An isoleucine on a short helix marks the site considered here on the phosphocarrier protein HPr from Halobacteroidaceae. The binder is an antibody Fv. All structures and binding effects below are computed predictions, not measurements.

Target sequence: MVTKEVKIKNQTGLHARPAALLVDVANKFESELKIIHGNKEANVKSIISLISLAIGCDDAVIIQGDGVDEEEAVAEIATIIKGKFNE

Starting Fv: VH: QVQLVQSGAEVKKPGASVKVSCKASGYTFAKHATNWVRQATGQGLEWMGGMLPIVGLSGYAQKFQGRVTMTTNTAISTAYMELSSLRSEDTAVYYCVRLPDNPDSGSKDENSGPWGQGTLVTVSS VL: QSVLTQPPSASGTPGQRVTISCSGSSSDFGRFTISWYQQLPGTAPKLLIYSNKKRASGVPDRFSGSKSGTSASLAIGGLQSEDEADYYCAALRYGDRLVFVFGGGTRLTVL

Computed backbone of the complex, before any changes:
């Protein structure tokens, strides 16, 4: 299991398009993937779960991966977030 | 209980349109993707398109692009599929289905992926 | 449009294990999640497997799913006469558009 803390820097936070991009990337990987904010968490492979977190700009989140490709998965998800969801 | 109930069977002439409704109950309609799938007698399942209202995500199978319109009325938890310029090969049972895209909850109803009962549309001269 | 290829038929005897394949034709197969549906004659399909390998509620653990490379598989262990049905794989993607496509189906006969 690996974790990485990242901060959301895009203006609209984790809404429709960012959530869809995360799901698309996450589905490449076999590992279980979670995004954690405070006492809430979401499966990164579930678009409804991500939207329900209501994560905004400047929120810090923890990306957690657990599985055979956990390091690659967490790194790629972190890269998408740091690149502001390819805006 | 989680349930999808469709409008009744229709008989149409070639060139007409048909609009099938699908009323959802037992869950928050707007938070789930509702899709339309058809099946002609003795044939396989064919995806037509779908919508996920809460994020404005949609998709249509290329075969139906230009002939199909899918809409929702979230106030009454109802999805609609309208297929225009009907042909005899459009004779099929039309299903609405909720996709199993929820998180890893233990809830049976949230992971069931319910199907409507189907609507037979017959296109004949 | 994505194409999912299934064998048109499969067969087994009670108590045996049968595997039904589902092959994708594109490099994007890895971005899809695979689900499996069972359809008994005259009924709407019923979900068996979602998210590649998760069993739907109420589905016996003798049903299992897997995905590797450009293919996915449904395995049915301890085959029973009530397992005689049509089986469909489906691929789901939430990219820039919603995609939900079905394979051609496999008719399973229990001998």
């Amino acid at each position: 299991m690996v974790t990485k803390e990242v901060k959301i820097k895009n203006q609209t936070g984790l809404h429709a398009r960012p959530a869809a991009l995360l799901v698309d990337v996450a589905n490449k990987f076999e590992s279980e993937l979670k995004i954690i904010h405070g006492n809430k968490e979401a499966n990164v492979k579930s678009i409804i779960s991500l939207i329900s977190l209501a994560i905004g700009c400047d929120d810090a989140v923890i990306i957690q991966g657990d599985g055979v490709d956990e390091e690659e998965a967490v790194a790629e998800i972190a890269t998408i977030i740091k690149g502001k969801f390819n805006e | 209980q989680v349930q999808l109930v469709q409008s009744g069977a229709e008989v149409k002439k070639p060139g007409a349109s048909v609009k099938v409704s699908c009323k959802a109950s037992g869950y928050t309609f707007a938070k789930h993707a509702t899709n339309w799938v058809r099946q002609a007698t003795g044939q396989g399942l064919e995806w037509m398109g779908g919508m996920l209202p809460i994020v404005g995500l949609s998709g249509y199978a290329q075969k139906f692009q230009g002939r199909v319109t899918m809409t929702t009325n979230t106030a009454i938890s109802t999805a609609y599929m309208e297929l225009s310029s009907l042909r005899s090969e459009d004779t099929a049972v039309y299903y609405c289905v909720r996709l199993p895209d929820n998180p890893d909850s233990g809830s049976k109803d949230e992971n069931s992926g319910p199907w409507g009962q189907g609507t037979l549309v017959t296109v004949s001269s | 449009q994505s194409v999912l290829t299934q064998p048109p038929s499969a067969s087994g005897t009670p108590g045996q294990r049968v595997t039904i394949s589902c092959s994708g034709s594109s490099s994007d197969f890895g971005r899809f999640t695979i689900s499996w549906y069972q359809q008994l004659p005259g009924t709407a399909p019923k979900l068996l497997i979602y998210s590649n390998k998760k069993r739907a509620s109420g589905v016996p653990d003798r049903f299992s799913g897997s995905k590797s490379g450009t293919s996915a598989s449904l395995a049915i262990g301890g085959l029973q006469s009530e397992d005689e049905a049509d089986y469909y794989c489906a691929a789901l993607r939430y990219g820039d558009r919603l995609v939900f496509v079905f394979g051609g189906g496999t008719r399973l006969t229990v001998l």

Binder residues are prefixed HC (heavy chain) or LC (light chain) and numbered sequentially along each chain; unprefixed residues belong to the target. That isoleucine, I48, initially meets HC H32 and HC D101, while the light chain lies against V23, D24, N27, K28 and I47. Each variant is made from, and compared with, the parent, meaning the best design so far.

HC I54Q/D101L alters a CDR-H2 contact with I51 and a CDR-H3 contact with I48. Predicted engagement of the target wanes. HC L101 still meets I48, but HC Q54 finds no steady partner and HC H32 leaves I48. Reduced nonpolar packing may contribute.

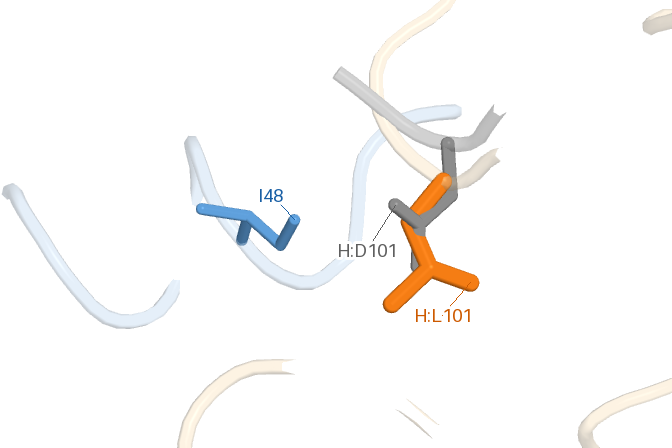
HC D101L beside target I48, with the old side chain gray, the new one orange and target residues blue. These views use one predicted model apiece and draw its polar contacts as dashes; the text follows the consensus of the predictions, so the two can differ.

HC K31V/LC K54E replaces lysines in CDR-H1 and CDR-L2 that graze I48 and N43, respectively. With the parent as baseline, predicted affinity falls sharply. No reliable complex emerges. Such light contacts explain little, although added negative charge may be unwelcome near target E32.

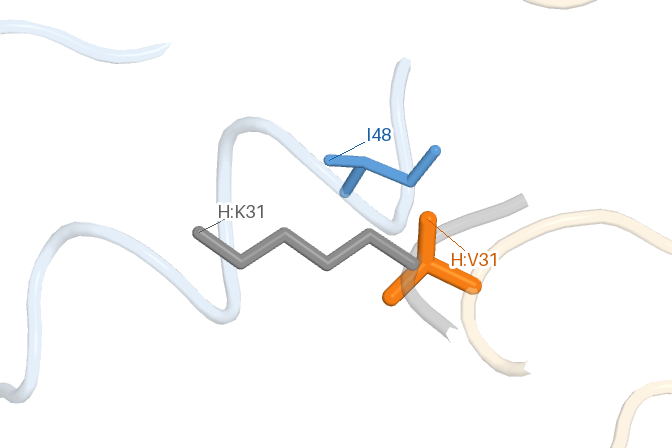
HC K31V beside target I48.

HC L57Y/LC R93I changes a CDR-H2 leucine that brushes I47 and a CDR-L3 arginine that forms a salt bridge with D24. The computed outcome is a large loss. The binding geometry becomes uncertain. Isoleucine cannot hydrogen-bond to a carboxylate through its side chain, a plausible cost, though the tyrosine may also matter.

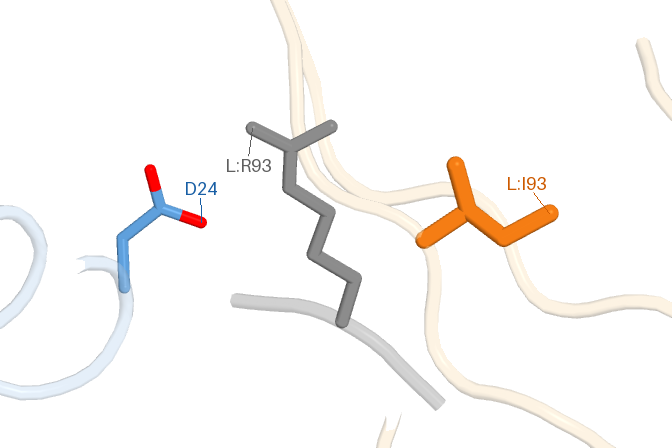
LC R93I beside target D24.

LC Y94L/G95D affects a CDR-L3 tyrosine resting on V23 and I47 and a glycine at the edge of A20 and D24. With these mutations, the complex is expected to form far less readily. The Fv cannot be placed with confidence. Losing the ring and introducing an acid near D24 could each be responsible.

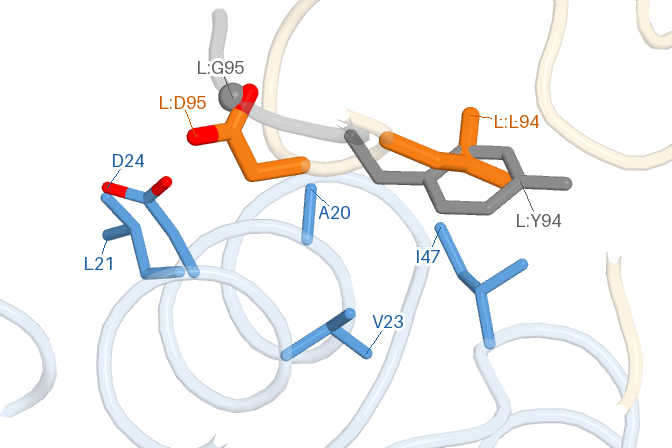
LC Y94L/G95D with target A20, L21, V23, D24 and I47.

HC P103T/LC G95A changes a CDR-H3 proline that skims S46 and S49, along with the same CDR-L3 glycine. Modelled engagement intensifies, and this variant becomes the parent. HC T103 and LC A95 touch the target only lightly, and LC Y94 loses V23, so these contacts do not explain the gain. Exchanging proline and glycine may instead adjust the loop conformations.

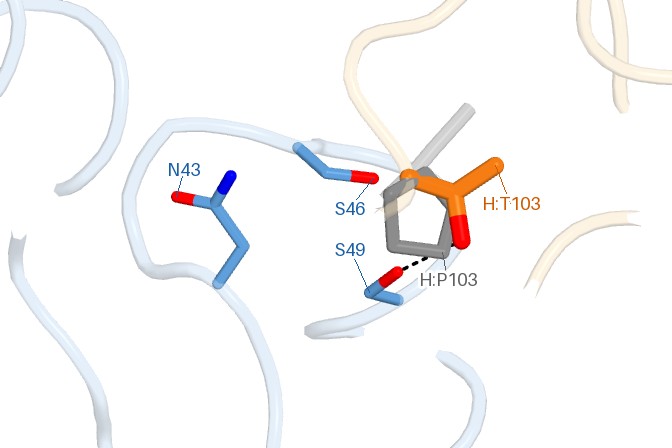
HC P103T with target N43, S46 and S49.

HC I54W/D101N revisits the I51 contact and the CDR-H3 aspartate, which in this parent lies against S46 and I48 and hydrogen-bonds to S46 and the I47 backbone. Relative to the parent, expected affinity drops steeply. HC W54 spreads over I48, I51 and S52, but HC N101 loses the hydrogen bonds and HC H32 leaves I48. A carboxylate may suit the backbone NH at the start of this helix better than an amide does.

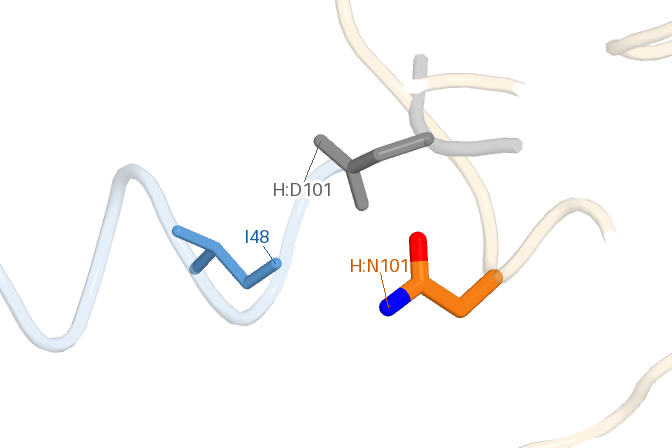
HC D101N beside target I48.

LC Y94F/V99R removes the hydroxyl from the tyrosine on I47 and charges a CDR-L3 position with no steady target contact. The predicted result is a loss. LC F94 reaches A20, V23 and I47 and bonds to D24 through its backbone, while LC R99 remains unengaged. Other hydrogen bonds appear, but the salt bridge from LC R31 to D24 and the CDR-H2 contacts of HC I54 with I51 and HC V55 with I47 disappear, perhaps outweighing them.

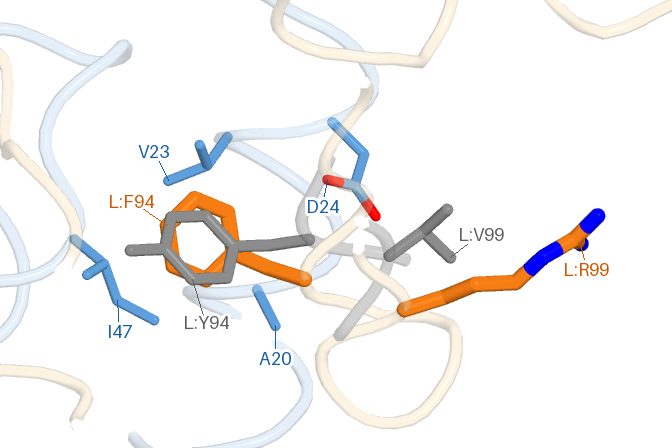
LC Y94F/V99R with target A20, V23, D24 and I47.

HC D101W/N102E replaces the aspartate bonded to S46 and I47 and its neighbor, which touches S46 and bonds to N43 through its backbone. The complex is predicted to form less readily. HC W101 retains only I48, the backbone bond of HC E102 shifts to S46, and HC D104 loses its hydrogen bond to N43. The loop's polar anchoring appears to suffer.

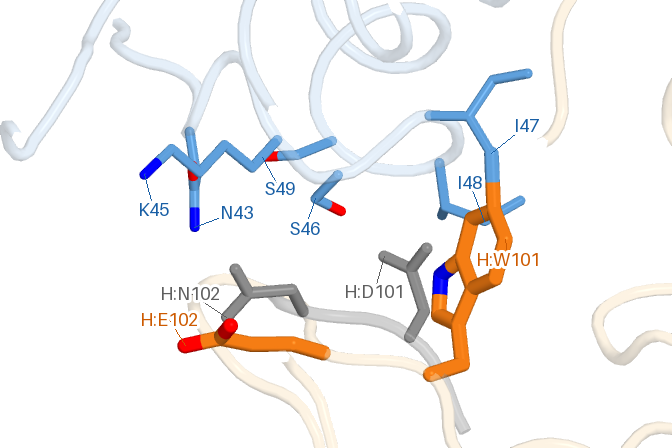
HC D101W/N102E with target N43, K45, S46, I47, I48 and S49.

HC K31H/D101W pairs the same aspartate replacement with a mutation of the lysine bordering I48 and S52. Computed engagement weakens. HC H31 and HC I54 now lie against I48, and HC W101 against I47 and I48, but the aspartate's bonds are gone, as is the backbone bond from HC N102 to N43. Extra nonpolar contact apparently does not compensate.

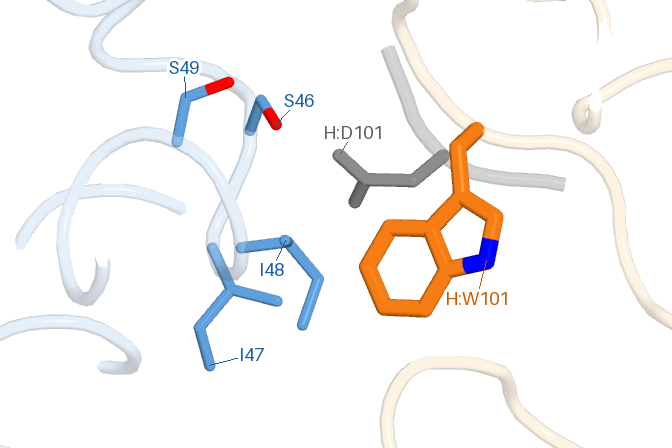
HC D101W with target S46, I47, I48 and S49.

HC N102T/E110M changes the asparagine contacting N43 and S46 and a CDR-H3 glutamate without a steady partner. Against the parent, modelled affinity is lower. HC T102 bonds to S46 through its backbone, HC M110 stays unengaged, and HC D104 releases N43. As with glutamate at HC 102, a weaker hold on N43 is a likely cost.

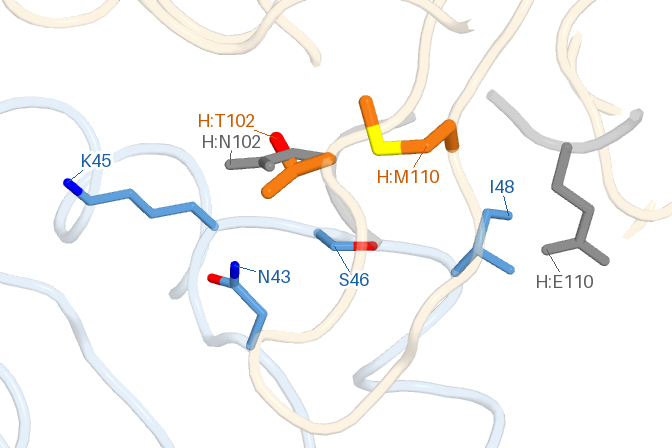
HC N102T/E110M with target N43, K45, S46 and I48.

LC R93W/A95E replaces the arginine paired with D24 and the alanine that grazes it. The expected outcome is a large loss. No dependable arrangement of the complex is found. Exchanging a favorable charge for a bulky ring while adding an acid nearby probably suits D24 poorly.

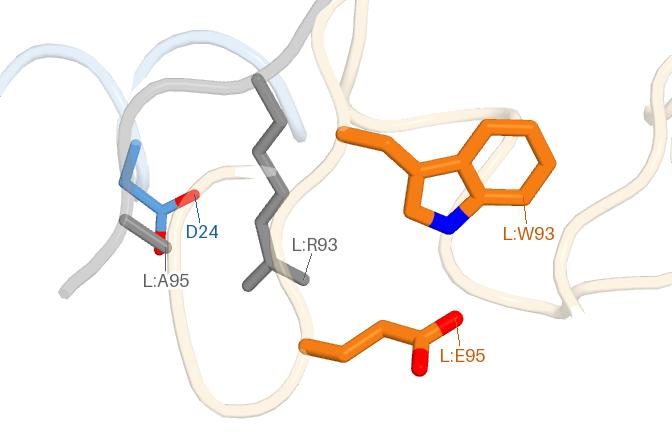
LC R93W/A95E beside target D24.

HC D101G/D104S removes the CDR-H3 carboxylates at the S46 to I48 segment and at N43, respectively. The complex is computed to form much less readily. Its geometry is unresolved, plausibly because the loop gives up polar anchors on both sides.

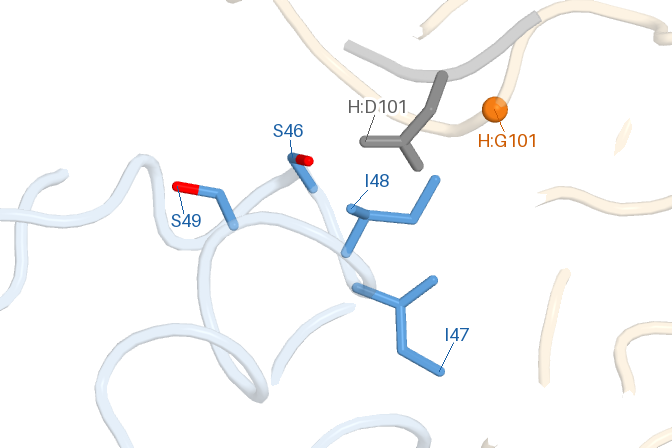
HC D101G with target S46, I47, I48 and S49.

HC N102D/LC R93S changes the asparagine at N43 and S46 and the arginine bridging to D24. Predicted engagement strengthens, and both mutations are carried forward. HC D102 keeps the backbone bond to N43 and adds a side-chain bond, although HC D104 gives up its own. LC S93 hydrogen-bonds to D24, HC T103 settles against I48, and LC T33 and LC K67 bond to N27. The salt bridge from LC 93 thus seems dispensable when a small polar group replaces it, though neither mutation can be credited alone.

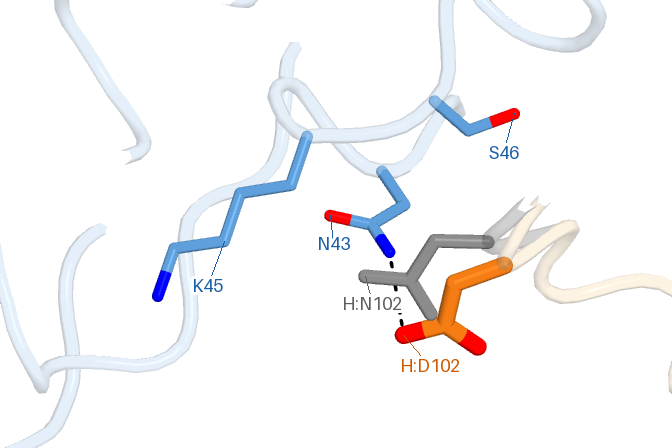
HC N102D with target N43, K45 and S46.

LC R31H/F32Y alters a CDR-L1 arginine that lies against D24 and K28, forming a salt bridge with the former, and a phenylalanine that brushes N27. Predicted affinity stays near baseline, and the parent is retained. LC H31 preserves the packing without the salt bridge, LC Y32 remains peripheral, and the LC D96 backbone bonds to R17. That new bond may offset the lost one.

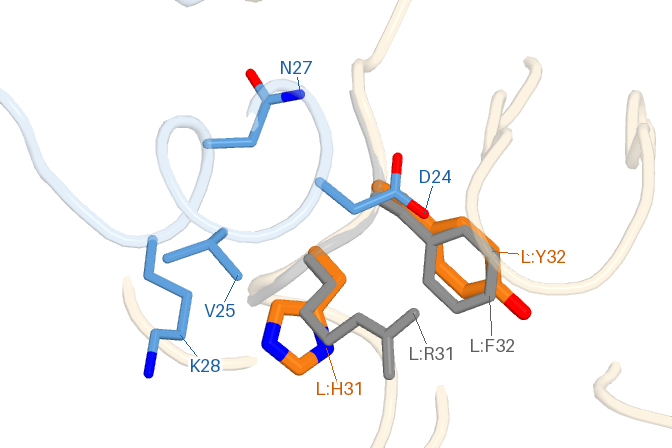
LC R31H/F32Y with target D24, V25, N27 and K28.

HC L57F/LC T33R changes the leucine skimming A20 and I47 and the CDR-L1 threonine bonded to N27. The modelled outcome is a wash, so the parent stands. HC F57 covers A16 and A20, and LC R33 forms a salt bridge with D24 and bonds to the V23 backbone. Bonds to N27 and the contact of LC Y94 with V23 are lost, so the changes may cancel.

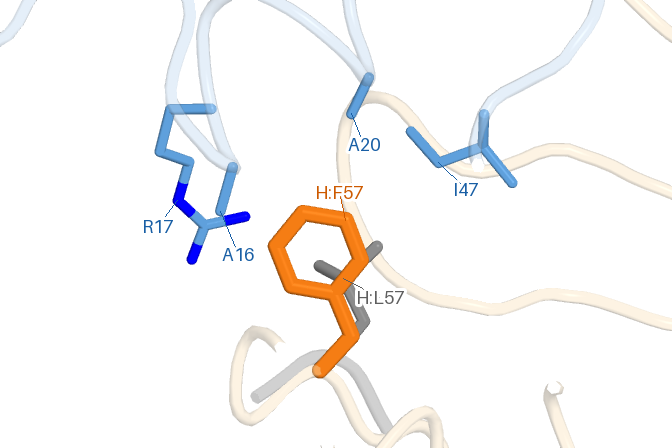
HC L57F with target A16, R17, A20 and I47.

LC G30D/T33G replaces a CDR-L1 glycine bordering N27 and K28 and the same threonine. The complex is expected to form more readily, making this variant the parent. LC D30 rests against K28, and their backbones hydrogen-bond. LC G33 only grazes N27, but LC N52 bonds to the N27 backbone, and the HC D104 backbone to S49. The acid may complement K28, while glycine may allow a closer approach.

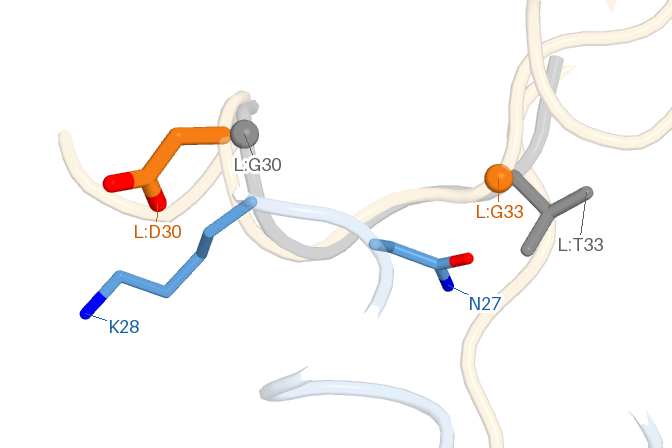
LC G30D/T33G with target N27 and K28.

HC K31T/D101F changes the lysine near I48 and the aspartate bonded to S46 and I47. Computed engagement wanes markedly. No trustworthy binding mode remains. The phenylalanine side chain cannot accept those hydrogen bonds, a likely cause, although the threonine's contribution is unknown.

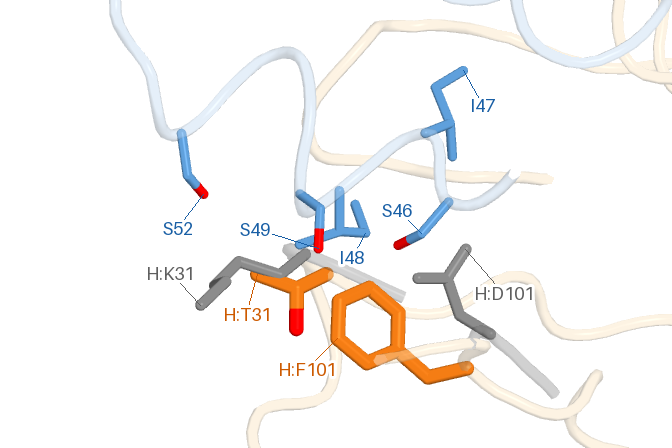
HC K31T/D101F with target S46, I47, I48, S49 and S52.

The best design overall carries HC N102D/P103T and LC G30D/T33G/R93S/G95A. It is predicted to bind far better than the starting Fv, with a confidently modelled interface.

Final Fv: VH: QVQLVQSGAEVKKPGASVKVSCKASGYTFAKHATNWVRQATGQGLEWMGGMLPIVGLSGYAQKFQGRVTMTTNTAISTAYMELSSLRSEDTAVYYCVRLPDDTDSGSKDENSGPWGQGTLVTVSS VL: QSVLTQPPSASGTPGQRVTISCSGSSSDFDRFGISWYQQLPGTAPKLLIYSNKKRASGVPDRFSGSKSGTSASLAIGGLQSEDEADYYCAALSYADRLVFVFGGGTRLTVL

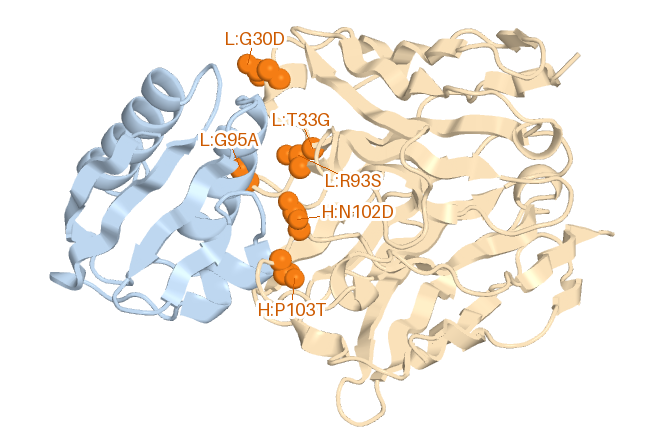
The final complex, with the target pale blue, the binder pale orange and side chains that differ from the start as orange spheres.

On this target, the predictions favor nonpolar packing framed by short polar side chains. HC H32 and HC T103 cover I48, HC L52 meets I47, HC V55 meets A16 and I51, and the ring of LC Y94 spans A20, V23 and I47. Aspartate is preferred at HC 101, for S46 and the I47 backbone, and at HC 102 and HC 104, for N43. Every variant replacing HC D101 fares worse in the predictions, although each also carries another mutation.

Around D24, the models favor a polar residue such as serine at LC 93 and a small neutral one at LC 95. Aspartate at LC 30 with glycine at LC 33 suits N27 and K28, and LC K53 and LC K54 supply positive charge to the acidic E30 and E32 patch. The predictions argue against acids at LC 54 or LC 95, large hydrophobic residues at LC 93, and trading the CDR-H3 hydrogen bonds for extra bulk against I48.